Q: The target is the tail terminator from Streptomyces, possibly just one domain of it.

Target sequence: MSFLPDVVDGLARLLDEQDIGTYRPDGLYAEGETAITDTVMPEAPDRAIVLTAYPVQESATLTDTVLAVQVRTRAGPDPREAAALDDDVFAVLQSLGPRTFGSARVSLIYRFSAASLGTDANGRHERTSNYRVRAHRPHPRLE

Starting nanobody: DVQLQASGGGSVQAGGSLRLSCVASQNIDFAVELGWYRQVPGSQRERVALIFYGGTEYAGSVEGRFTISRDNAKNSIYLQMNNLKPEDSAVYYCRALGEREYWGQGTQVTVSS

Predicted starting complex, target first:
């Protein structure tokens, strides 16, 4: 099953295409880059955008579903840097119109929450923004 | 709206254990992220442990010693704290993040050397 991974991969590539960060699903990140990753917050570089998809239980049709994507942003010790990065992601993702990411047909994406996550052990500030994603998910017993 | 009640703090000798509880006034399925934070006077509130869909995450200073868990049937999250150190002394706050952010009122943990 590739529905959630396809959504994350698609959003990560879109952020890369918009020069928000660099997405290397099979590679390493250099100092000075803004790393875009799926699920795992990297130890380095300091600047990171981490996407984690999760399903939302809805009582809609099986093929018209809502999922969520958590976007965590980290930068240096100045919290305004992580906030600016979070805003850059918002500018790309908020109200994104219909797109196809592999097996997923996304119709709408919007942010429904945002907050500070405080600082990590190295004093780097983190934020979280959570986006709802309306999508069409093919089901083997339905169309 | 949603109220969070933190409890389970107290005084303990270094090396000891405590279990913190945080009970929500309604079902916690609304929360996309649940966590424990701590604060000493004069410092910023720092992240201790998070639990979210697909995983948990810990501050480096507590990894291997603390365990976060949730019990949806009881609308609760927990923090099991083992091998406590004086540096762990703080007020511990639970947080639930959904469409809004909710904080518990805090519970004091004091670890004596």
């Amino acid at each position: 099953m590739s529905f959630l991974p396809d959504v994350v991969d698609g959003l990560a590539r879109l952020l890369d295409e918009q020069d928000i960060g660099t997405y290397r699903p099979d590679g390493l990140y250099a100092e000075g880059e803004t790393a875009i990753t799926d699920t795992v917050m990297p130890e380095a570089p300091d600047r990171a955008i981490v996407l984690t998809a999760y399903p939302v239980q809805e009582s809609a049709t099986l093929t018209d579903t809502v999922l969520a994507v958590q976007v965590r942003t980290r930068a240096g010790p100045d919290p305004r840097e992580a906030a600016a990065l979070d805003d850059d992601v918002f500018a790309v993702l908020q109200s994104l119109g219909p797109r196809t990411f592999g097996s997923a047909r996304v119709s709408l994406i919007y942010r429904f929450s945002a907050a500070s996550l405080g600082t990590d052990a190295n004093g780097r500030h983190e934020r979280t923004s959570n986006y709802r994603v309306r999508a069409h998910r093919p089901h083997p017993r339905l169309e | 709206d949603v109220q969070l009640q933190a409890s389970g703090g107290g005084s303990v000798q270094a090396g000891g254990s405590l279990r913190l509880s945080c009970v929500a006034s309604q079902n916690i399925d609304f929360a996309v992220e649940l966590g424990w934070y701590r604060q000493v006077p004069g410092s910023q509130r720092e992240r201790v442990a998070l639990i979210f869909y697909g995983g948990t995450e810990y501050a480096g200073s507590v990894e291997g010693r603390f365990t976060i868990s949730r019990d949806n049937a009881k609308n609760s999250i927990y923090l099991q704290m083992n091998n406590l150190k004086p540096e762990d002394s703080a007020v511990y706050y639970c947080r639930a993040l959904g469409e809004r952010e909710y904080w518990g009122q805090g519970t004091q943990v004091t670890v004596s050397s």

A: All structures and binding effects here are computed, so they are predictions rather than measurements.

Q: Numbering sequentially along each chain, the first mutation is E57D in the binder's CDR2. Glu57 has no contacts to assign, since the starting design lacks a reliable pose. What happens?

A: The modelled interaction gets much stronger, and this variant becomes the template. Asp57 forms a salt bridge with target Arg72, despite lying near the like-charged target Glu126. The shorter side chain probably places its charge better.

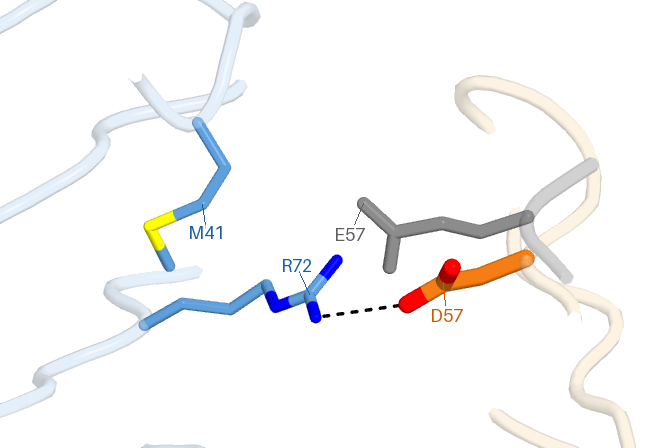
E57D beside target Met41 and Arg72, with the old side chain gray, the new one orange and target residues blue. Here and below, any dashes link polar atoms that lie close in one sampled model; the text goes by what most predictions agree on, which may be fewer bonds.

Q: What about F52M, where CDR2's Phe52 only grazes target Gln70 and Arg72?

A: It is predicted to be tolerated, with no gain, so the template stays. Met52 grazes the same residues, while binder Tyr53 loses its packing on target Pro55.

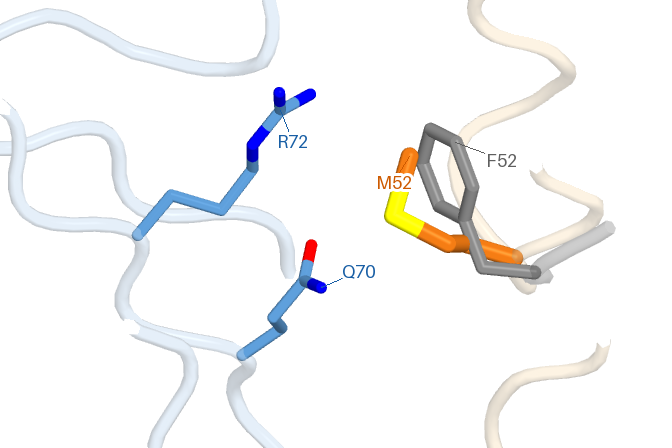
F52M with target Gln70 and Arg72.

Q: Ala31 in CDR1 makes no lasting target contact. How does A31Q fare?

A: It is expected to hurt. Gln31 finds no partner either, and binder Glu33 loses its hydrogen bond to target Asn130, suggesting an indirect effect on the loop.

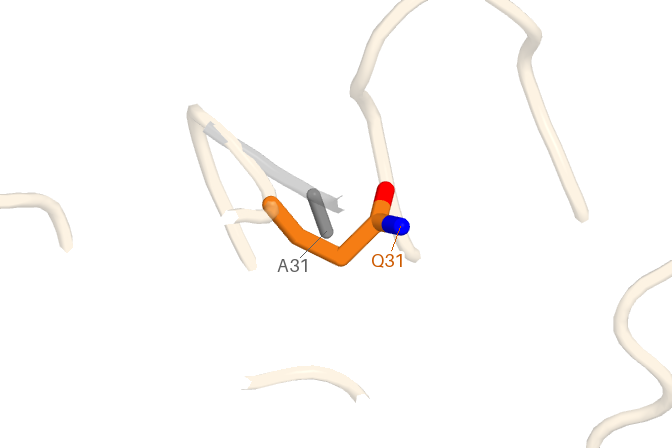
A31Q, with no target residue close enough to draw.

Q: Its neighbour Val32 rests against target Tyr54 and Phe112. What does V32F do?

A: The modelled interaction gets weaker. Phe32 keeps those partners and adds target Ser113 and Asn130, but binder Glu33 loses its hydrogen bonds to target Thr128 and Asn130. The ring may crowd its neighbour out of position.

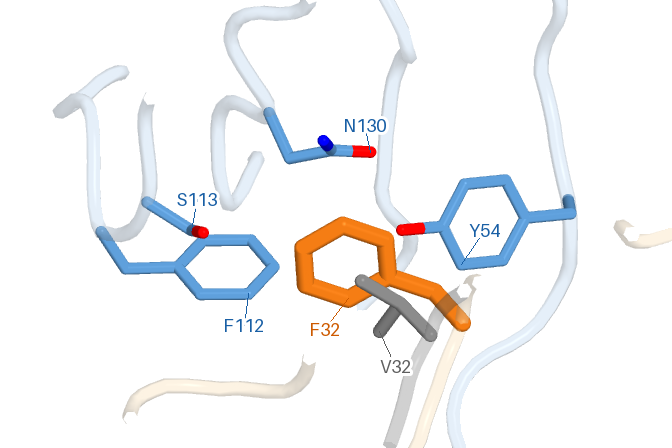
V32F with target Tyr54, Phe112, Ser113 and Asn130.

Q: CDR2's Leu50 lies against target Leu117. And L50W?

A: That is predicted to be severely damaging, leaving no dependable pose. Tryptophan is probably too bulky for this spot.

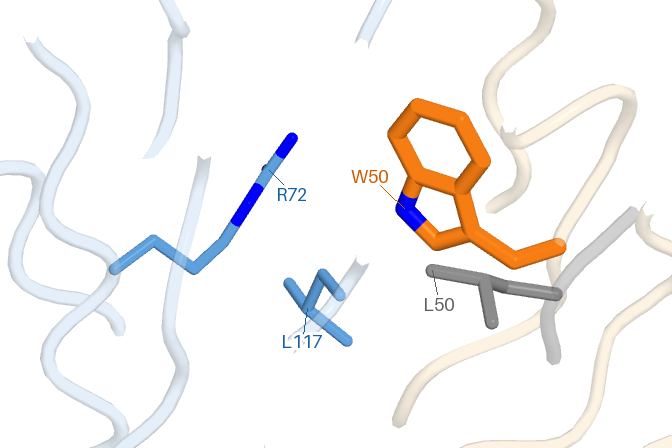
L50W with target Arg72 and Leu117.

Q: F52M/L97N changes Phe52, at the edge of target Gln70 and Arg72, and CDR3's Leu97, which packs against target Ala115. What results?

A: The pair is superior by the score and becomes the template. Met52 now packs against target Arg72 and Leu117, and Asn97 hydrogen-bonds to target Ser113. Binder Val32 gains target Asn130, while binder Tyr53 loses target Pro55. Since F52M alone was neutral, L97N seems to make the difference, perhaps by suiting polar surroundings, though it may need Met52.

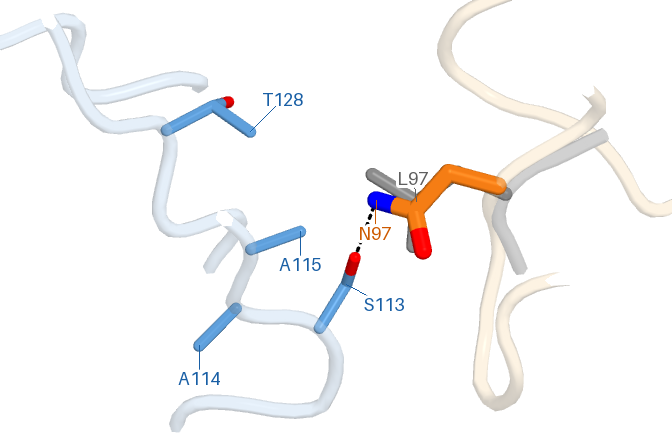
L97N with target Ser113, Ala114, Ala115 and Thr128.

Q: In CDR2, Tyr53 sits against target Tyr54. What follows from Y53G?

A: The modelled interaction gets far weaker. Gly53 hardly reaches target Thr52 and Tyr54. Removing the ring likely costs aromatic packing and may loosen the loop.

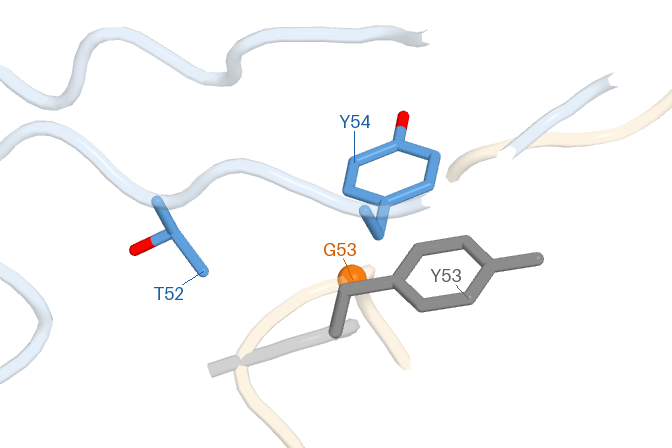
Y53G with target Thr52 and Tyr54.

Q: N97T replaces the asparagine that hydrogen-bonds to target Ser113. Does it matter?

A: By the score it is about level, and the template is unchanged. Thr97 only brushes target Ser113 and Ala115, and binder Glu33 loses its bonds to target Gln70 and Thr128. These hydrogen bonds appear dispensable, so a small, neutral polar residue may suffice at 97.

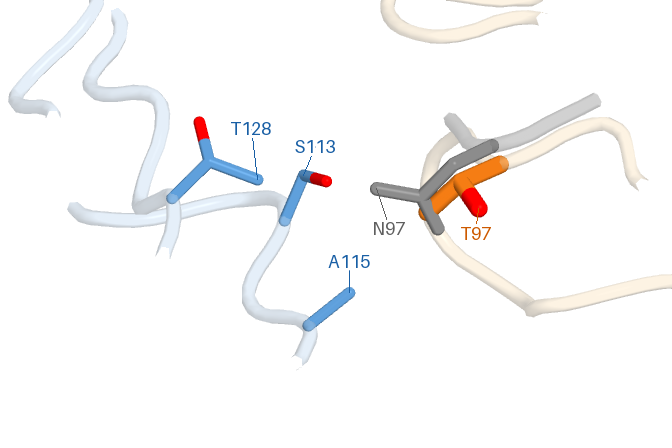
N97T with target Ser113, Ala115 and Thr128.

Q: Met52 contacts target Arg72 and Leu117, and Tyr53 contacts target Tyr54. How does M52F/Y53F compare?

A: It is far inferior by the score. Phe52 just skims target Gln70, while Phe53 packs against target Tyr54 and Pro55. Losing either the methionine's packing or the tyrosine's hydroxyl could be responsible, and this variant cannot separate them.

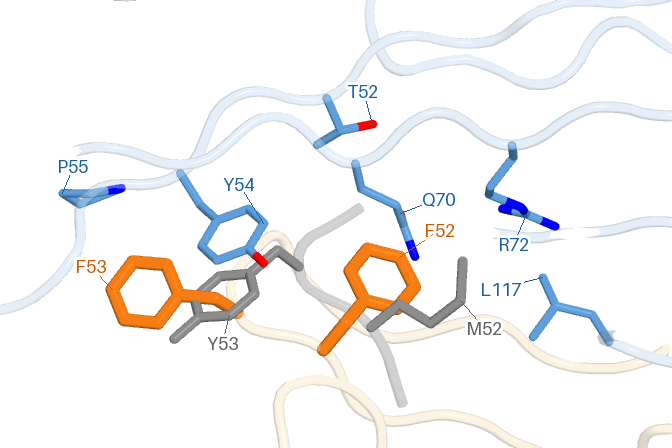
M52F/Y53F with target Thr52, Tyr54, Pro55, Gln70, Arg72 and Leu117.

Q: CDR1's Glu33 hydrogen-bonds to target Gln70, Thr128 and Asn130, and also packs against Thr128. What about E33K?

A: It is expected to hurt badly, and no convincing pose remains. A long, positively charged side chain probably fits poorly among these neutral residues.

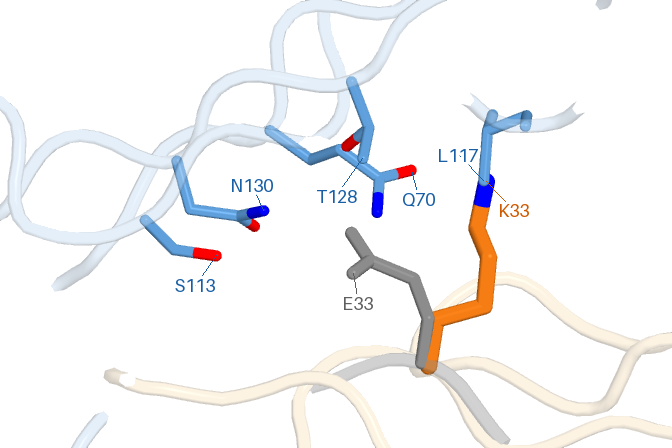
E33K laid onto the earlier design's pose, with target Gln70, Ser113, Leu117, Thr128 and Asn130.

Q: In CDR3, Arg95 hydrogen-bonds to the backbone of target Ser116, while Glu99 lies against target Phe112 and forms a salt bridge with target Arg132. What does R95Y/E99W do?

A: It is predicted to be tolerated but no better, so it is not kept. Tyr95 only lightly touches target Ala115 and Ser116, as Trp99 does target Phe112. Binder Glu101 gains packing on target Ala115, and binder Met52 loses target Leu117. The contacts do not explain why these losses cost so little.

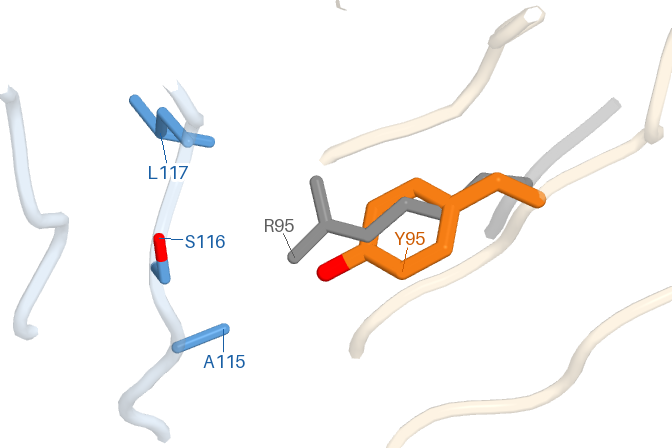
R95Y with target Ala115, Ser116 and Leu117.

Q: Asp57 pairs with target Arg72, close to target Glu126. What is the effect of D57N?

A: A large weakening of the modelled interaction. Asn57 scarcely meets target Arg72, and binder Val32 and Met52 lose target Asn130 and Leu117, respectively. Asparagine is nearly the same size, so the salt bridge seems to outweigh any repulsion from Glu126.

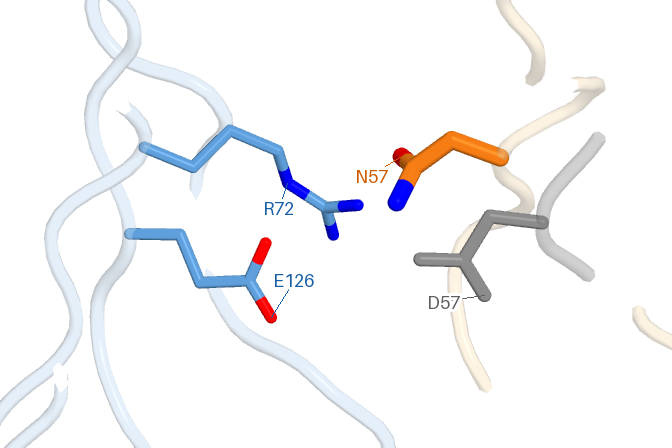
D57N with target Arg72 and Glu126.

Q: And N97D, at the residue bonded to target Ser113?

A: The prediction is that it is highly damaging, with no trustworthy pose. Since threonine was tolerated, charge is the likely problem, perhaps through partial burial or repulsion from binder Glu33.

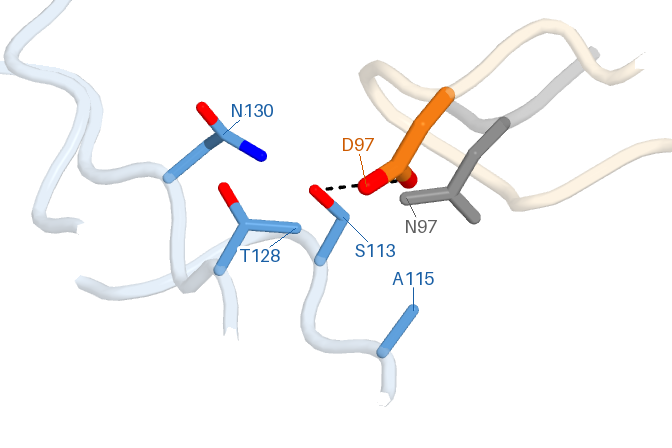
N97D with target Ser113, Ala115, Thr128 and Asn130.

Q: In the current template, Leu50 makes only slight contact with target Leu117. How does L50M do?

A: It is inferior by the score, even though Met50 packs against target Leu117. The contacts do not account for this, but leucine's compact, branched shape may fit better.

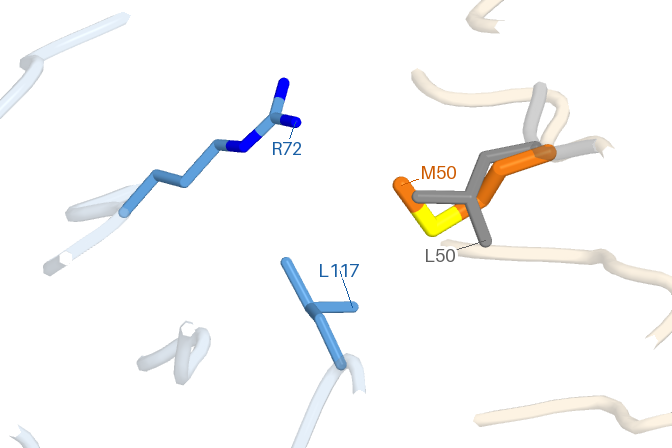
L50M with target Arg72 and Leu117.

Q: Y53N changes the ring resting on target Tyr54. What happens?

A: The modelled interaction gets much weaker, and the pose shifts. Asn53 still touches target Tyr54, and binder Glu33 and Asn97 gain target Leu117 and the Ser116 backbone, respectively. But binder Val32 loses target Phe112 and Asn130, and Glu33 loses target Gln70. As with glycine, the result suggests that tyrosine helps seat the binder.

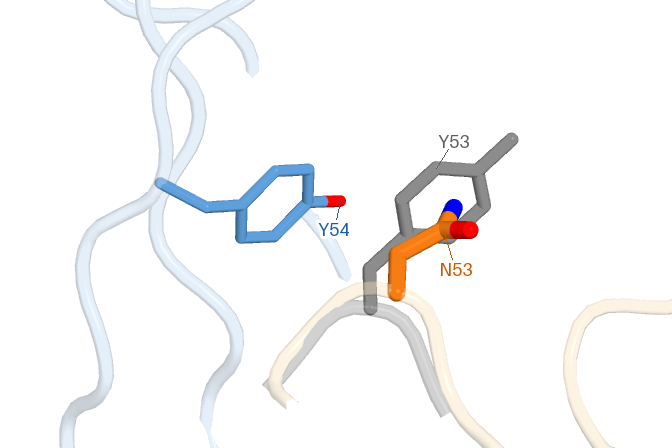
Y53N with target Tyr54, the old binder laid onto the new pose.

Q: What about E33Q, given Glu33's hydrogen bonds to target Gln70, Thr128 and Asn130?

A: It is predicted to be advantageous and becomes the template. Gln33 gives up those bonds and packs against target Leu117, while the backbone of binder Tyr53 now hydrogen-bonds to target Gln70. Together with the lysine result, this suggests the site prefers no charge, which would be cheaper to bury.

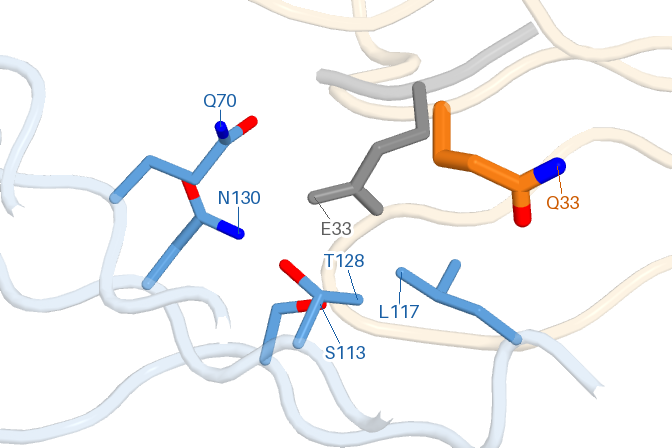
E33Q with target Gln70, Ser113, Leu117, Thr128 and Asn130.

Q: Leu50 now packs against target Leu117, and Asp57 still pairs with target Arg72. How does L50Y/D57E fare?

A: It is expected to hurt greatly, and the model cannot settle on a pose. Either mutation could be responsible, since a large ring at 50 and glutamate at 57 each accompanied an uncertain pose earlier.

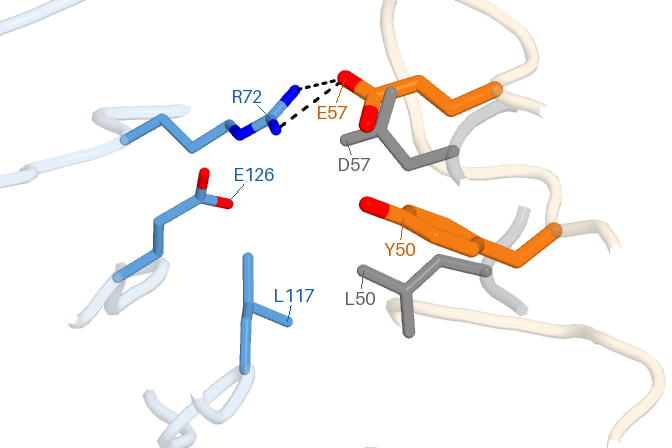
L50Y/D57E with target Arg72, Leu117 and Glu126.

Q: CDR1's Leu34 has no consistent contact with the target. What does L34G do?

A: The modelled interaction gets weaker. Gly34 makes no steady contact either. Binder Val32 trades target Phe112 and Asn130 for Tyr54 and a backbone bond to Gln70, while binder Tyr53 loses its own bond to Gln70. Leu34 probably supports the loop from within.

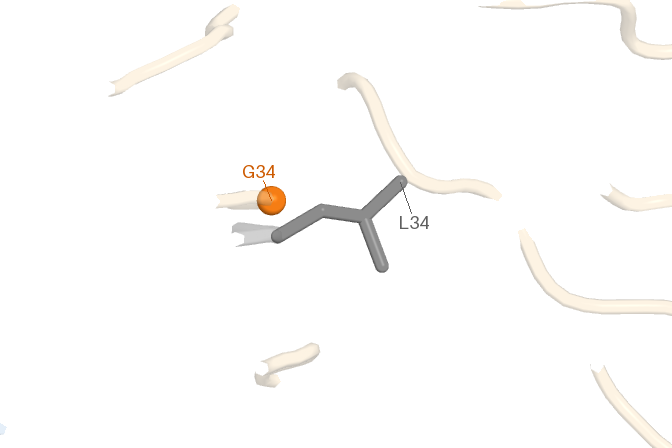
L34G, with no target residue near enough to show.

Q: Which design is best overall?

A: The one carrying E33Q/F52M/E57D/L97N. It is far superior to the start by the score, and its interface is confidently predicted.

Final sequence: DVQLQASGGGSVQAGGSLRLSCVASQNIDFAVQLGWYRQVPGSQRERVALIMYGGTDYAGSVEGRFTISRDNAKNSIYLQMNNLKPEDSAVYYCRANGEREYWGQGTQVTVSS

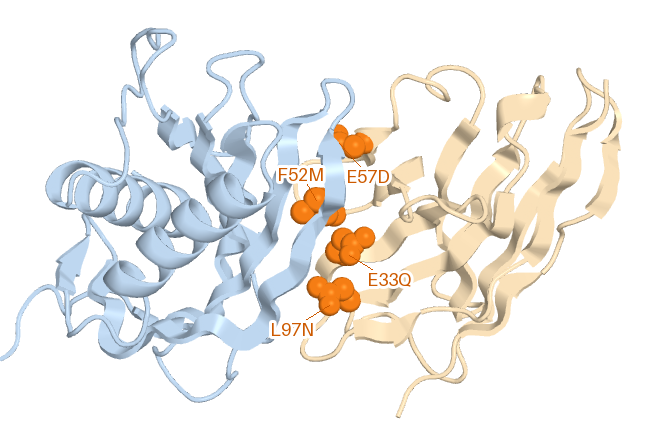
The final complex, with the target pale blue, the binder pale orange and side chains differing from the start as orange spheres.

Q: What does this target want from a binder?

A: The predictions favor a binder that covers the target's strands and surrounds its Leu117 with Gln33, Leu50 and Met52. Binder framework residues Tyr37 and Arg47 hydrogen-bond to that leucine's backbone, and Arg47 also pairs with target Glu126, though neither was varied.

On the binder, the clearest preferences are a short acidic side chain at 57 for target Arg72, tyrosine at 53 against target Tyr54, and valine at 32 against target Phe112 and Asn130. Position 33 favors neutral glutamine, and 97 a small, neutral polar residue near target Ser113. Arg95 and Glu99 reach target Ser116 and Arg132 but appear more replaceable.

The predictions argue against large rings at 32 or 50, lysine at 33, aspartate at 97, shrinking Tyr53, and lengthening or neutralizing Asp57. They also favor keeping Ala31 and Leu34, which seem to matter without steadily touching the target.